Designing a nanobody against a Marinomonas YdhG-like protein

The target is a YdhG-like domain-containing protein from an unclassified Marinomonas. The site is a largely helical surface, where a cluster of aspartates and glutamates lies next to a stretch of leucines, serines and a valine, followed by a loop proline.

Target sequence: MQALTSSLMLQDYLEKLPIHVKDDFEEIVSLMSLIAPDATLSLKSGMPLFEIDHEGLFGLAARSGYLSLYIPDSELLSHFEERLQPAQMGSDCFHFENLDKMNLNVIAELLSRVKSDLVHKIQHKKIDLH

Starting nanobody: EVQLQESGGGLVQAGGSLRLSCAASGSIIRKSENGWYRQAPGKQREVVAVILARGRTLYVDSVKGRFTISRDNAKNTVYLQMNSLKPEDTAVYYCNVNLLNSGGRNEWGKGTLVTVSS

Predicted starting complex, target first:
Amino acid sequence: MQALTSSLMLQDYLEKLPIHVKDDFEEIVSLMSLIAPDATLSLKSGMPLFEIDHEGLFGLAARSGYLSLYIPDSELLSHFEERLQPAQMGSDCFHFENLDKMNLNVIAELLSRVKSDLVHKIQHKKIDLH
Amino acid sequence: EVQLQESGGGLVQAGGSLRLSCAASGSIIRKSENGWYRQAPGKQREVVAVILARGRTLYVDSVKGRFTISRDNAKNTVYLQMNSLKPEDTAVYYCNVNLLNSGGRNEWGKGTLVTVSS
């Protein structure tokens, strides 16, 4: 019940993306999926969120006129602040209006680091439980 | 449903080249985005290269300048040109397609073995 309801809500969210951020949203979500192909995508806290073993990896929210990319690892995100210009930085996210103004290689590097760190954390957790 | 078939793997000497192909069967209804991945024995599967819907390409640092991902949309095929191969490139190589408008599902190929001898 919960999983089916979440899947329908996610499809509805994706169908209703604002037109002027839709292409950029889809490109970033596809990059996220390609970097973390073992992750699941669901609607959590009102936005699409990627997870591995129920741990949050990264999320993307479509806003009016911009996108918000969420990284739960705020310390790791802070190391990318200068390289993410001209994005507006938050503590656990950054915001951008146009992907063409962003350095996609830097975004891909950030996402890859986030995925690598989480997978490493999960594997150590599983080893400890045995 | 999309089915993926990799080809072009094999045994090659260090410094050599291989071209991997990934043919997709079935209809791709909307934009698709593709990736090549590899898994060495005892290692986790890692991304090698991706090509996005707008044609942007991204590579893991260890293959930059040596590998090239490309796509022929008319043939529904994605390629990975691998040059200057090293023994550490030895792995099973997988292609993947992301079907965003089908719930973001990833479809995987069965893999093709690349062995680089020293």
């Amino acid at each position: 019940m919960q999983a089916l309801t979440s899947s329908l809500m996610l499809q509805d969210y994706l169908e209703k993306l604002p037109i002027h951020v839709k292409d950029d949203f889809e490109e970033i979500v596809s990059l996220m999926s390609l970097i973390a192909p073992d992750a699941t995508l669901s609607l959590k806290s009102g936005m699409p969120l990627f997870e591995i073993d129920h741990e949050g990896l990264f999320g993307l929210a479509a806003r009016s006129g911009y996108l918000s990319l969420y990284i739960p690892d705020s310390e790791l995100l802070s190391h990318f602040e200068e390289r993410l210009q001209p994005a507006q930085m938050g503590s656990d996210c950054f915001h951008f209006e146009n992907l063409d103004k962003m350095n996609l290689n830097v975004i891909a590097e950030l996402l890859s680091r986030v995925k690598s760190d989480l997978v490493h954390k999960i594997q150590h957790k599983k080893i400890d439980l045995h | 449903e999309v089915q993926l078939q990799e080809s072009g793997g094999g045994l090659v000497q260090a410094g050599g080249s291989l071209r991997l192909s990934c043919a997709a069967s079935g209809s791709i209804i909307r934009k698709s985005e593709n990736g090549w991945y590899r898994q060495a024995p005892g290692k986790q599967r890692e991304v090698v290269a991706v090509i996005l819907a707008r044609g942007r390409t991204l590579y893991v640092d260890s293959v930059k300048g040596r590998f090239t991902i490309s796509r022929d949309n008319a043939k529904n095929t994605v390629y990975l040109q691998m040059n200057s191969l090293k023994p550490e490139d030895t792995a099973v190589y997988y292609c993947n397609v992301n079907l965003l408008n089908s719930g973001g599902r990833n479809e995987w190929g069965k893999g093709t073995l690349v062995t680089v001898s020293s």

All structures here are computed, and every outcome comes from a prediction of the interface, not a measurement. Residues are numbered sequentially along each chain, without an antibody numbering scheme.

In the starting model, the binder's CDR1 and CDR2 meet the acidic cluster, and CDR3 runs along the target from Glu26 to Pro37. Framework residues Tyr37 and Trp108 join in around target Leu34 and Pro37. A script chooses the mutations, and each variant is built on the best design so far and compared with it.

1. The first variant changes arginine 54 to asparagine in CDR2. The arginine lies against target Asp23 and Glu27 and forms salt bridges with Asp24 and Glu27. This ranks far worse than the start, so Arg54 stays. The variant cannot be placed reliably on the target, leaving no new contacts to inspect. Asparagine is short and neutral, and probably lacks both the reach and the charge to engage these carboxylates.

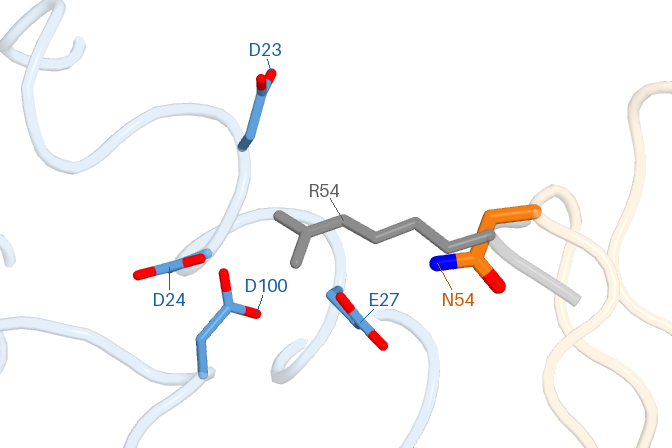
Arginine 54 to asparagine, with the old side chain in gray, the new one in orange, and target Asp23, Asp24, Glu27 and Asp100 in blue. Each close-up shows one of several predicted models, with close polar atoms joined by dashes; the text counts only contacts that most of the models share.

2. Also in CDR2, the next mutation is arginine 56 to leucine. Arg56 pairs with target Glu27 and Asp100 and rests against target Leu104. The variant ranks far worse and is dropped. Its predicted placement is uncertain, but a likely explanation is that leucine keeps only the greasy character of the arginine stem and offers nothing to the two acids.

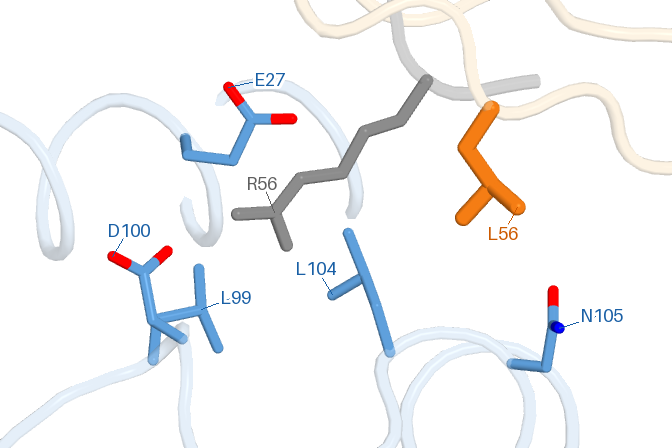
Arginine 56 to leucine, shown with target Glu27, Leu99, Asp100, Leu104 and Asn105.

3. In CDR3, leucine 100 to histidine replaces a side chain that sits against target Glu26 and Val29. It ranks worse, and the leucine is retained. No dependable model of the complex emerges. The flat, polar imidazole may be a poorer partner than leucine for a valine and the carbon stem of a glutamate.

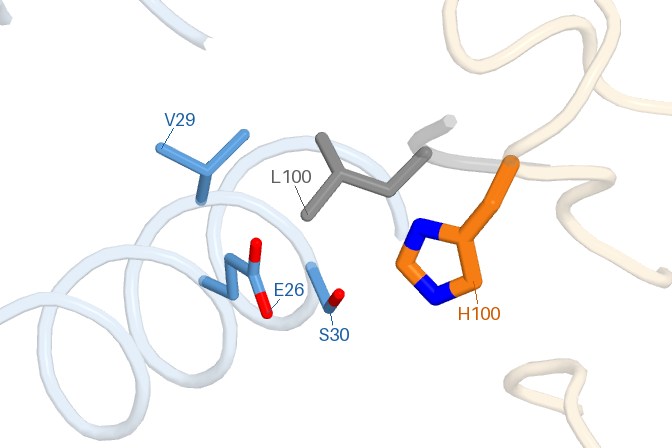
Leucine 100 to histidine, near target Glu26, Val29 and Ser30.

4. Lysine 31 to histidine alters a CDR1 residue that makes a salt bridge with target Glu26. The result ranks worse, so the starting sequence remains the best design so far. The geometry is again too uncertain to read. Histidine is shorter than lysine and mostly uncharged at neutral pH, which makes loss of the ion pair a plausible cause.

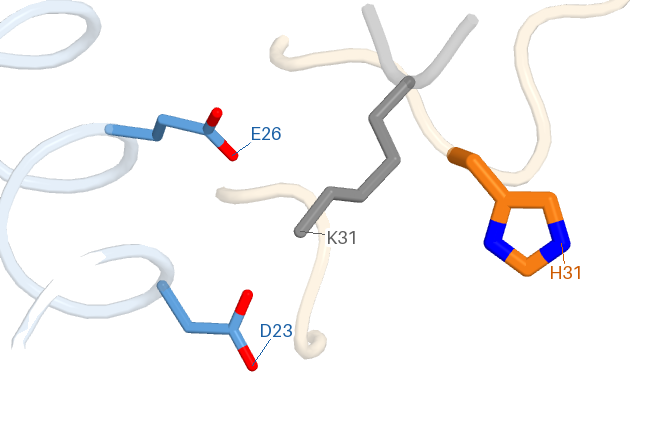
Lysine 31 to histidine, with target Asp23 and Glu26.

5. This variant changes arginine 56 to tyrosine, replacing the CDR2 side chain that links target Glu27 and Asp100 and touches target Leu104. It ranks far worse and is discarded. The prediction settles on no trustworthy binding mode. Tyrosine offers bulk and a hydrogen bond donor, but apparently neither substitutes for the positive charge, which both it and leucine lack.

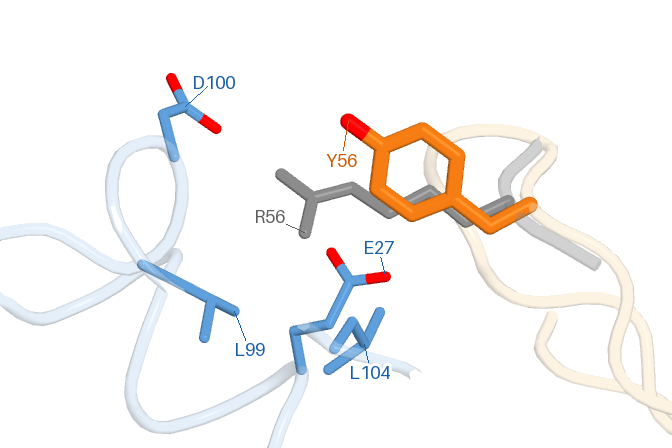
Arginine 56 to tyrosine, among target Glu27, Leu99, Asp100 and Leu104.

6. Next comes glycine 104 to phenylalanine in CDR3, where the glycine only grazes target Ser33. This variant ranks far better and becomes the best design so far. The ring settles against target Leu14, Glu26, Val29, Ser30 and Leu41, while the residue's backbone hydrogen bonds to target Ser33. Nearby, binder Asn98 gains a hydrogen bond to target Ser30, and binder Asn106 trades its bond to the backbone of target Pro37 for bonds to Ser33. Binder Tyr37 loses its contact with that proline. The likeliest source of the gain is that the ring covers a largely hydrophobic patch that glycine leaves bare.

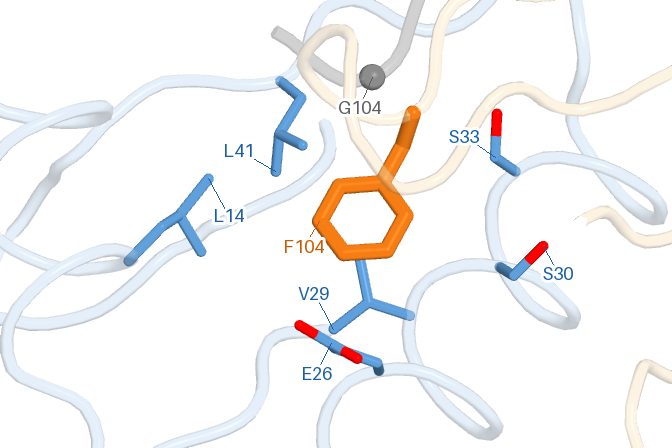
Glycine 104 to phenylalanine, with target Leu14, Glu26, Val29, Ser30, Ser33 and Leu41.

7. On that background, the mutation is asparagine 98 to leucine in CDR3. The asparagine hydrogen bonds to target Ser30 and Ser33 and contacts Leu34. Leucine ranks better and is carried forward. It fits against all three target residues without those hydrogen bonds, and binder Tyr37 returns to target Pro37. Binder Phe104 and Asn106 each give up a hydrogen bond to target Ser33, and binder Glu33 packs less against target Ser30. Nonpolar fit beside the target's Leu34 seems to outweigh these losses, perhaps because a buried amide must shed water to make its bonds.

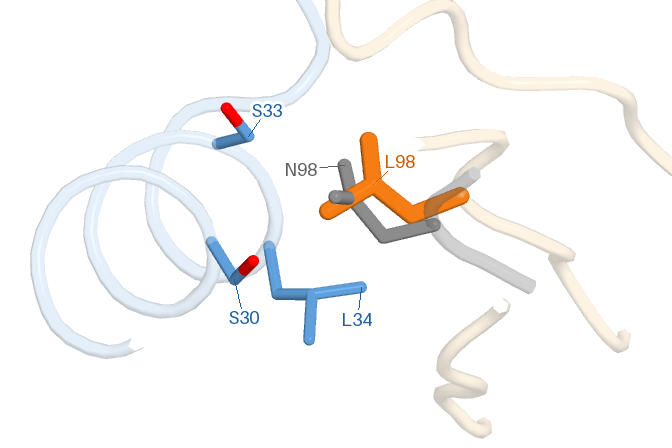
Asparagine 98 to leucine, beside target Ser30, Ser33 and Leu34.

8. Asparagine 106 to glutamine adds one methylene to a CDR3 residue resting on target Pro37. The ranking is about the same, and Asn106 is kept. Glutamine still touches the proline and reaches the backbone of target Ser33 with a hydrogen bond, while binder Arg54 loses contact with target Asp23. The changes may offset each other, or may simply matter little.

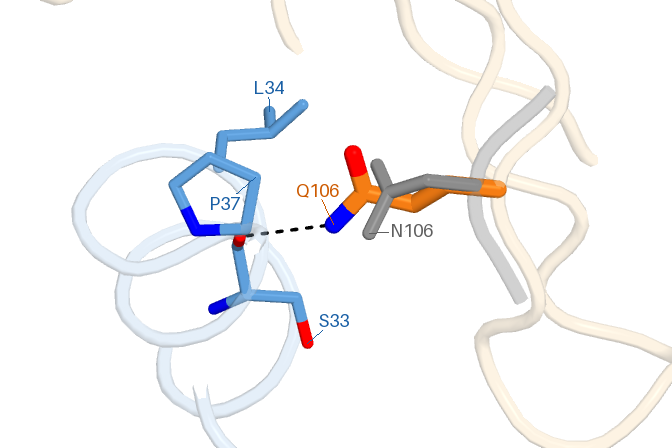
Asparagine 106 to glutamine, with target Ser33, Leu34 and Pro37.

9. Serine 102 to arginine changes a CDR3 residue that has no consistent contact with the target. The variant ranks about level with the best design so far and is not adopted. The arginine finds no lasting partner either, which suggests that extra positive charge does little unless it is positioned near the target's acids.

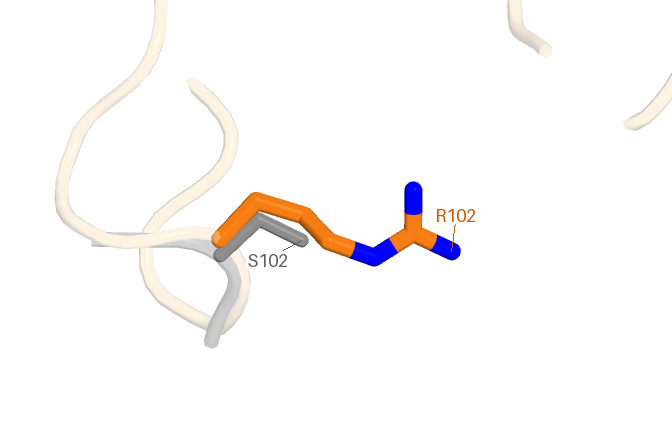
Serine 102 to arginine, with no target residue close enough to be drawn.

10. Phenylalanine 104 to methionine swaps the CDR3 ring that contacts target Leu14, Glu26, Val29, Ser30 and Leu41 for a flexible chain. Methionine ranks worse, so Phe104 stays. Of those target contacts, only Val29 survives. Being hydrophobic is apparently not enough here, and the patch seems to favor the breadth and rigidity of a ring.

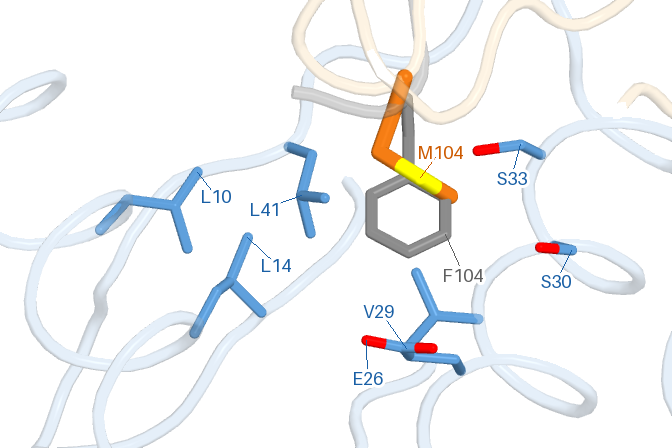
Phenylalanine 104 to methionine, with target Leu10, Leu14, Glu26, Val29, Ser30, Ser33 and Leu41.

11. One position earlier in CDR3, glycine 103 to isoleucine replaces a residue that just brushes target Leu41. This ranks worse, and the glycine remains. Isoleucine makes only a glancing contact with target Ser7, and binder Phe104 comes away from target Glu26. A beta-branched residue allows fewer backbone shapes than glycine, so it may disturb the turn that presents the neighboring ring.

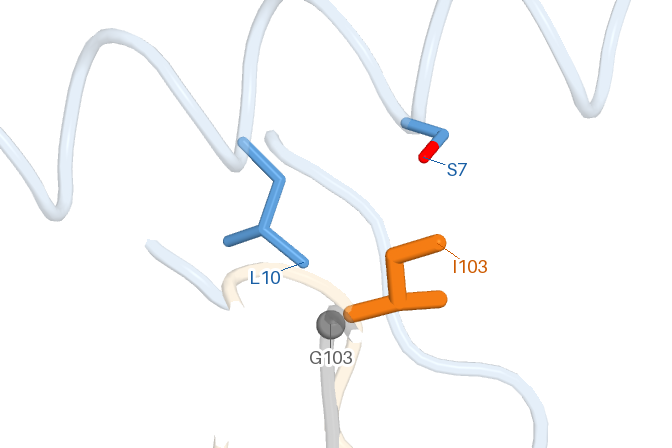
Glycine 103 to isoleucine, near target Ser7 and Leu10.

12. Back in CDR1, lysine 31 to tyrosine replaces the salt bridge partner of target Glu26. The variant ranks worse and is set aside. Tyrosine makes no stable contact with the target, and binder Phe104 also loses its contact with target Glu26. Together with the histidine result, this points to a need for a long, positively charged side chain here.

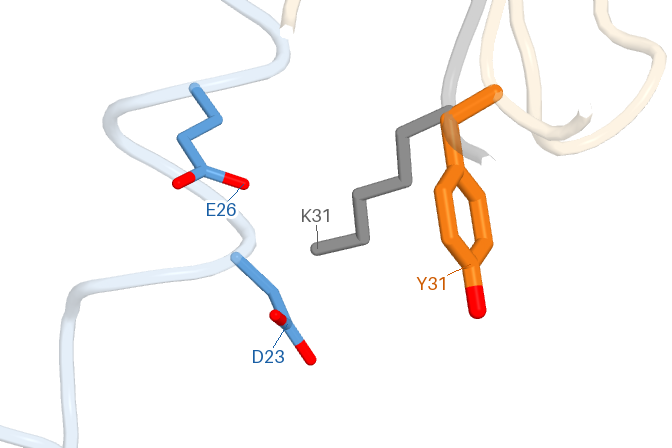
Lysine 31 to tyrosine, shown with target Asp23 and Glu26.

13. Leucine 58 to tryptophan enlarges a CDR2 residue that touches target Leu31, Leu104, Asn105 and Ala108. It ranks better, and Trp58 joins Leu98 and Phe104 in the best design so far. The indole lies against target Ala108 and Ser112, and binder Leu52 picks up a contact with target Ser30. A broad ring may sit well over these small helix residues, but since other contacts disappear, the contacts alone do not explain the gain.

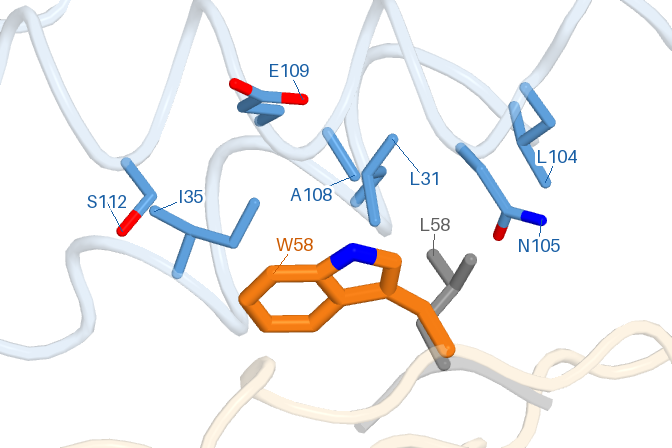
Leucine 58 to tryptophan, with target Leu31, Ile35, Leu104, Asn105, Ala108, Glu109 and Ser112.

14. Arginine 56 to lysine changes the CDR2 residue that pairs with target Glu27 and Asp100 and leans on target Leu104. The ranking is essentially unchanged, so Arg56 stays. Lysine keeps the leucine contact but shows neither salt bridge. Since leucine and tyrosine rank far worse here, positive charge near the acids may matter more than exact pairing, although those two variants are built on the starting design.

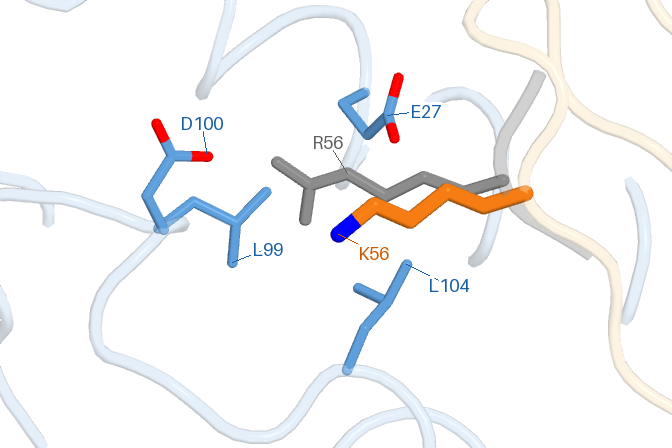
Arginine 56 to lysine, alongside target Glu27, Leu99, Asp100 and Leu104.

15. Glutamate 33 to alanine shortens a CDR1 residue that hydrogen bonds to target Ser30. The alanine variant ranks better and is kept. Ala33 itself only skims target Ser30 and Leu34, but CDR2 adjusts: the backbones of binder Ala53 and Arg54 now hydrogen bond to target Glu27, and binder Leu52 contacts target Leu31. In exchange, Arg54 loses its salt bridge with target Glu27, binder Trp58 leaves target Ser112, and binder Asn106 leaves target Pro37. Removing a carboxylate that faces an acidic surface probably eases repulsion, and the smaller side chain may give CDR2 room to settle.

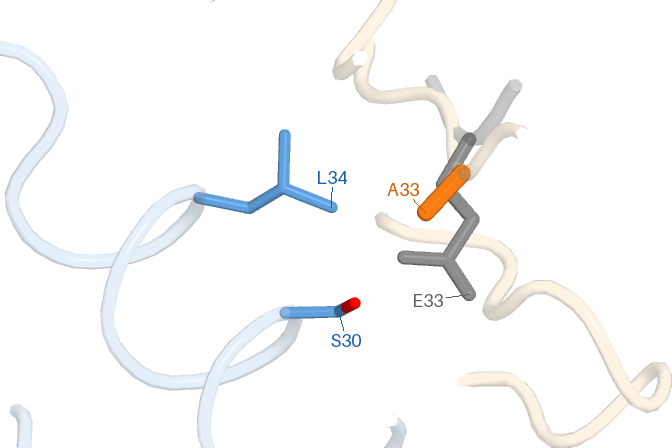
Glutamate 33 to alanine, with target Ser30 and Leu34.

That variant is the best design overall. It carries glutamate 33 to alanine, leucine 58 to tryptophan, asparagine 98 to leucine and glycine 104 to phenylalanine. It ranks far better than the start and its interface is predicted with confidence, though real binding is untested.

Final nanobody: EVQLQESGGGLVQAGGSLRLSCAASGSIIRKSANGWYRQAPGKQREVVAVILARGRTWYVDSVKGRFTISRDNAKNTVYLQMNSLKPEDTAVYYCNVLLLNSGFRNEWGKGTLVTVSS

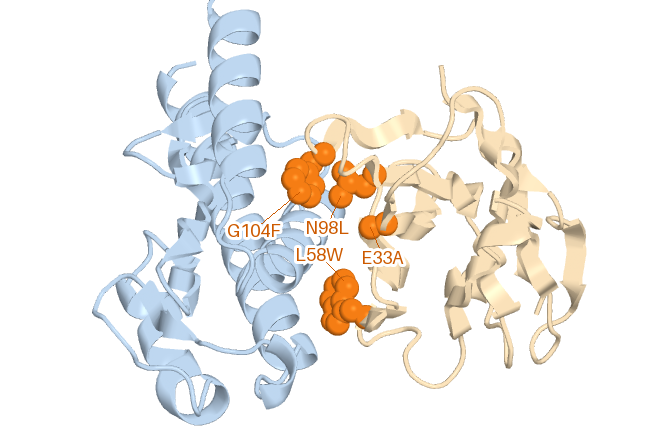
The whole final complex, with the target in pale blue, the binder in pale orange and the side chains that differ from the start as orange spheres.

So what does this target want from a binder? Facing its acidic cluster, the predictions favor long, positive side chains. In the final model, binder Lys31 pairs with target Glu26, binder Arg54 with target Asp23, and binder Arg56 with target Glu27 and Asp100. Lysine does about as well at binder position 56, and alanine is preferred to glutamate at position 33.

Beside those charges, the predictions favor well-fitted nonpolar groups: binder Phe104 on the patch around target Leu14, Val29 and Leu41, binder Leu98 against target Ser30, Ser33 and Leu34, binder Leu100 against target Glu26, and binder Trp58 over target Asn105 and Ala108. The binder's Tyr37, Val50, Leu52, Ala53 and Trp108 complete the modelled interface, but no variant tests them.

On the binder, the predictions argue against neutral replacements at 31, 54 and 56, histidine at 100, methionine in place of the ring at 104, and a bulky branched residue in place of Gly103. Adding charge at 102 or lengthening the amide at 106 brings no predicted benefit. A hydrogen bond is also not reason enough to keep a residue, since at both 33 and 98 the predictions favor a nonpolar side chain over one that bonds to the target's serines.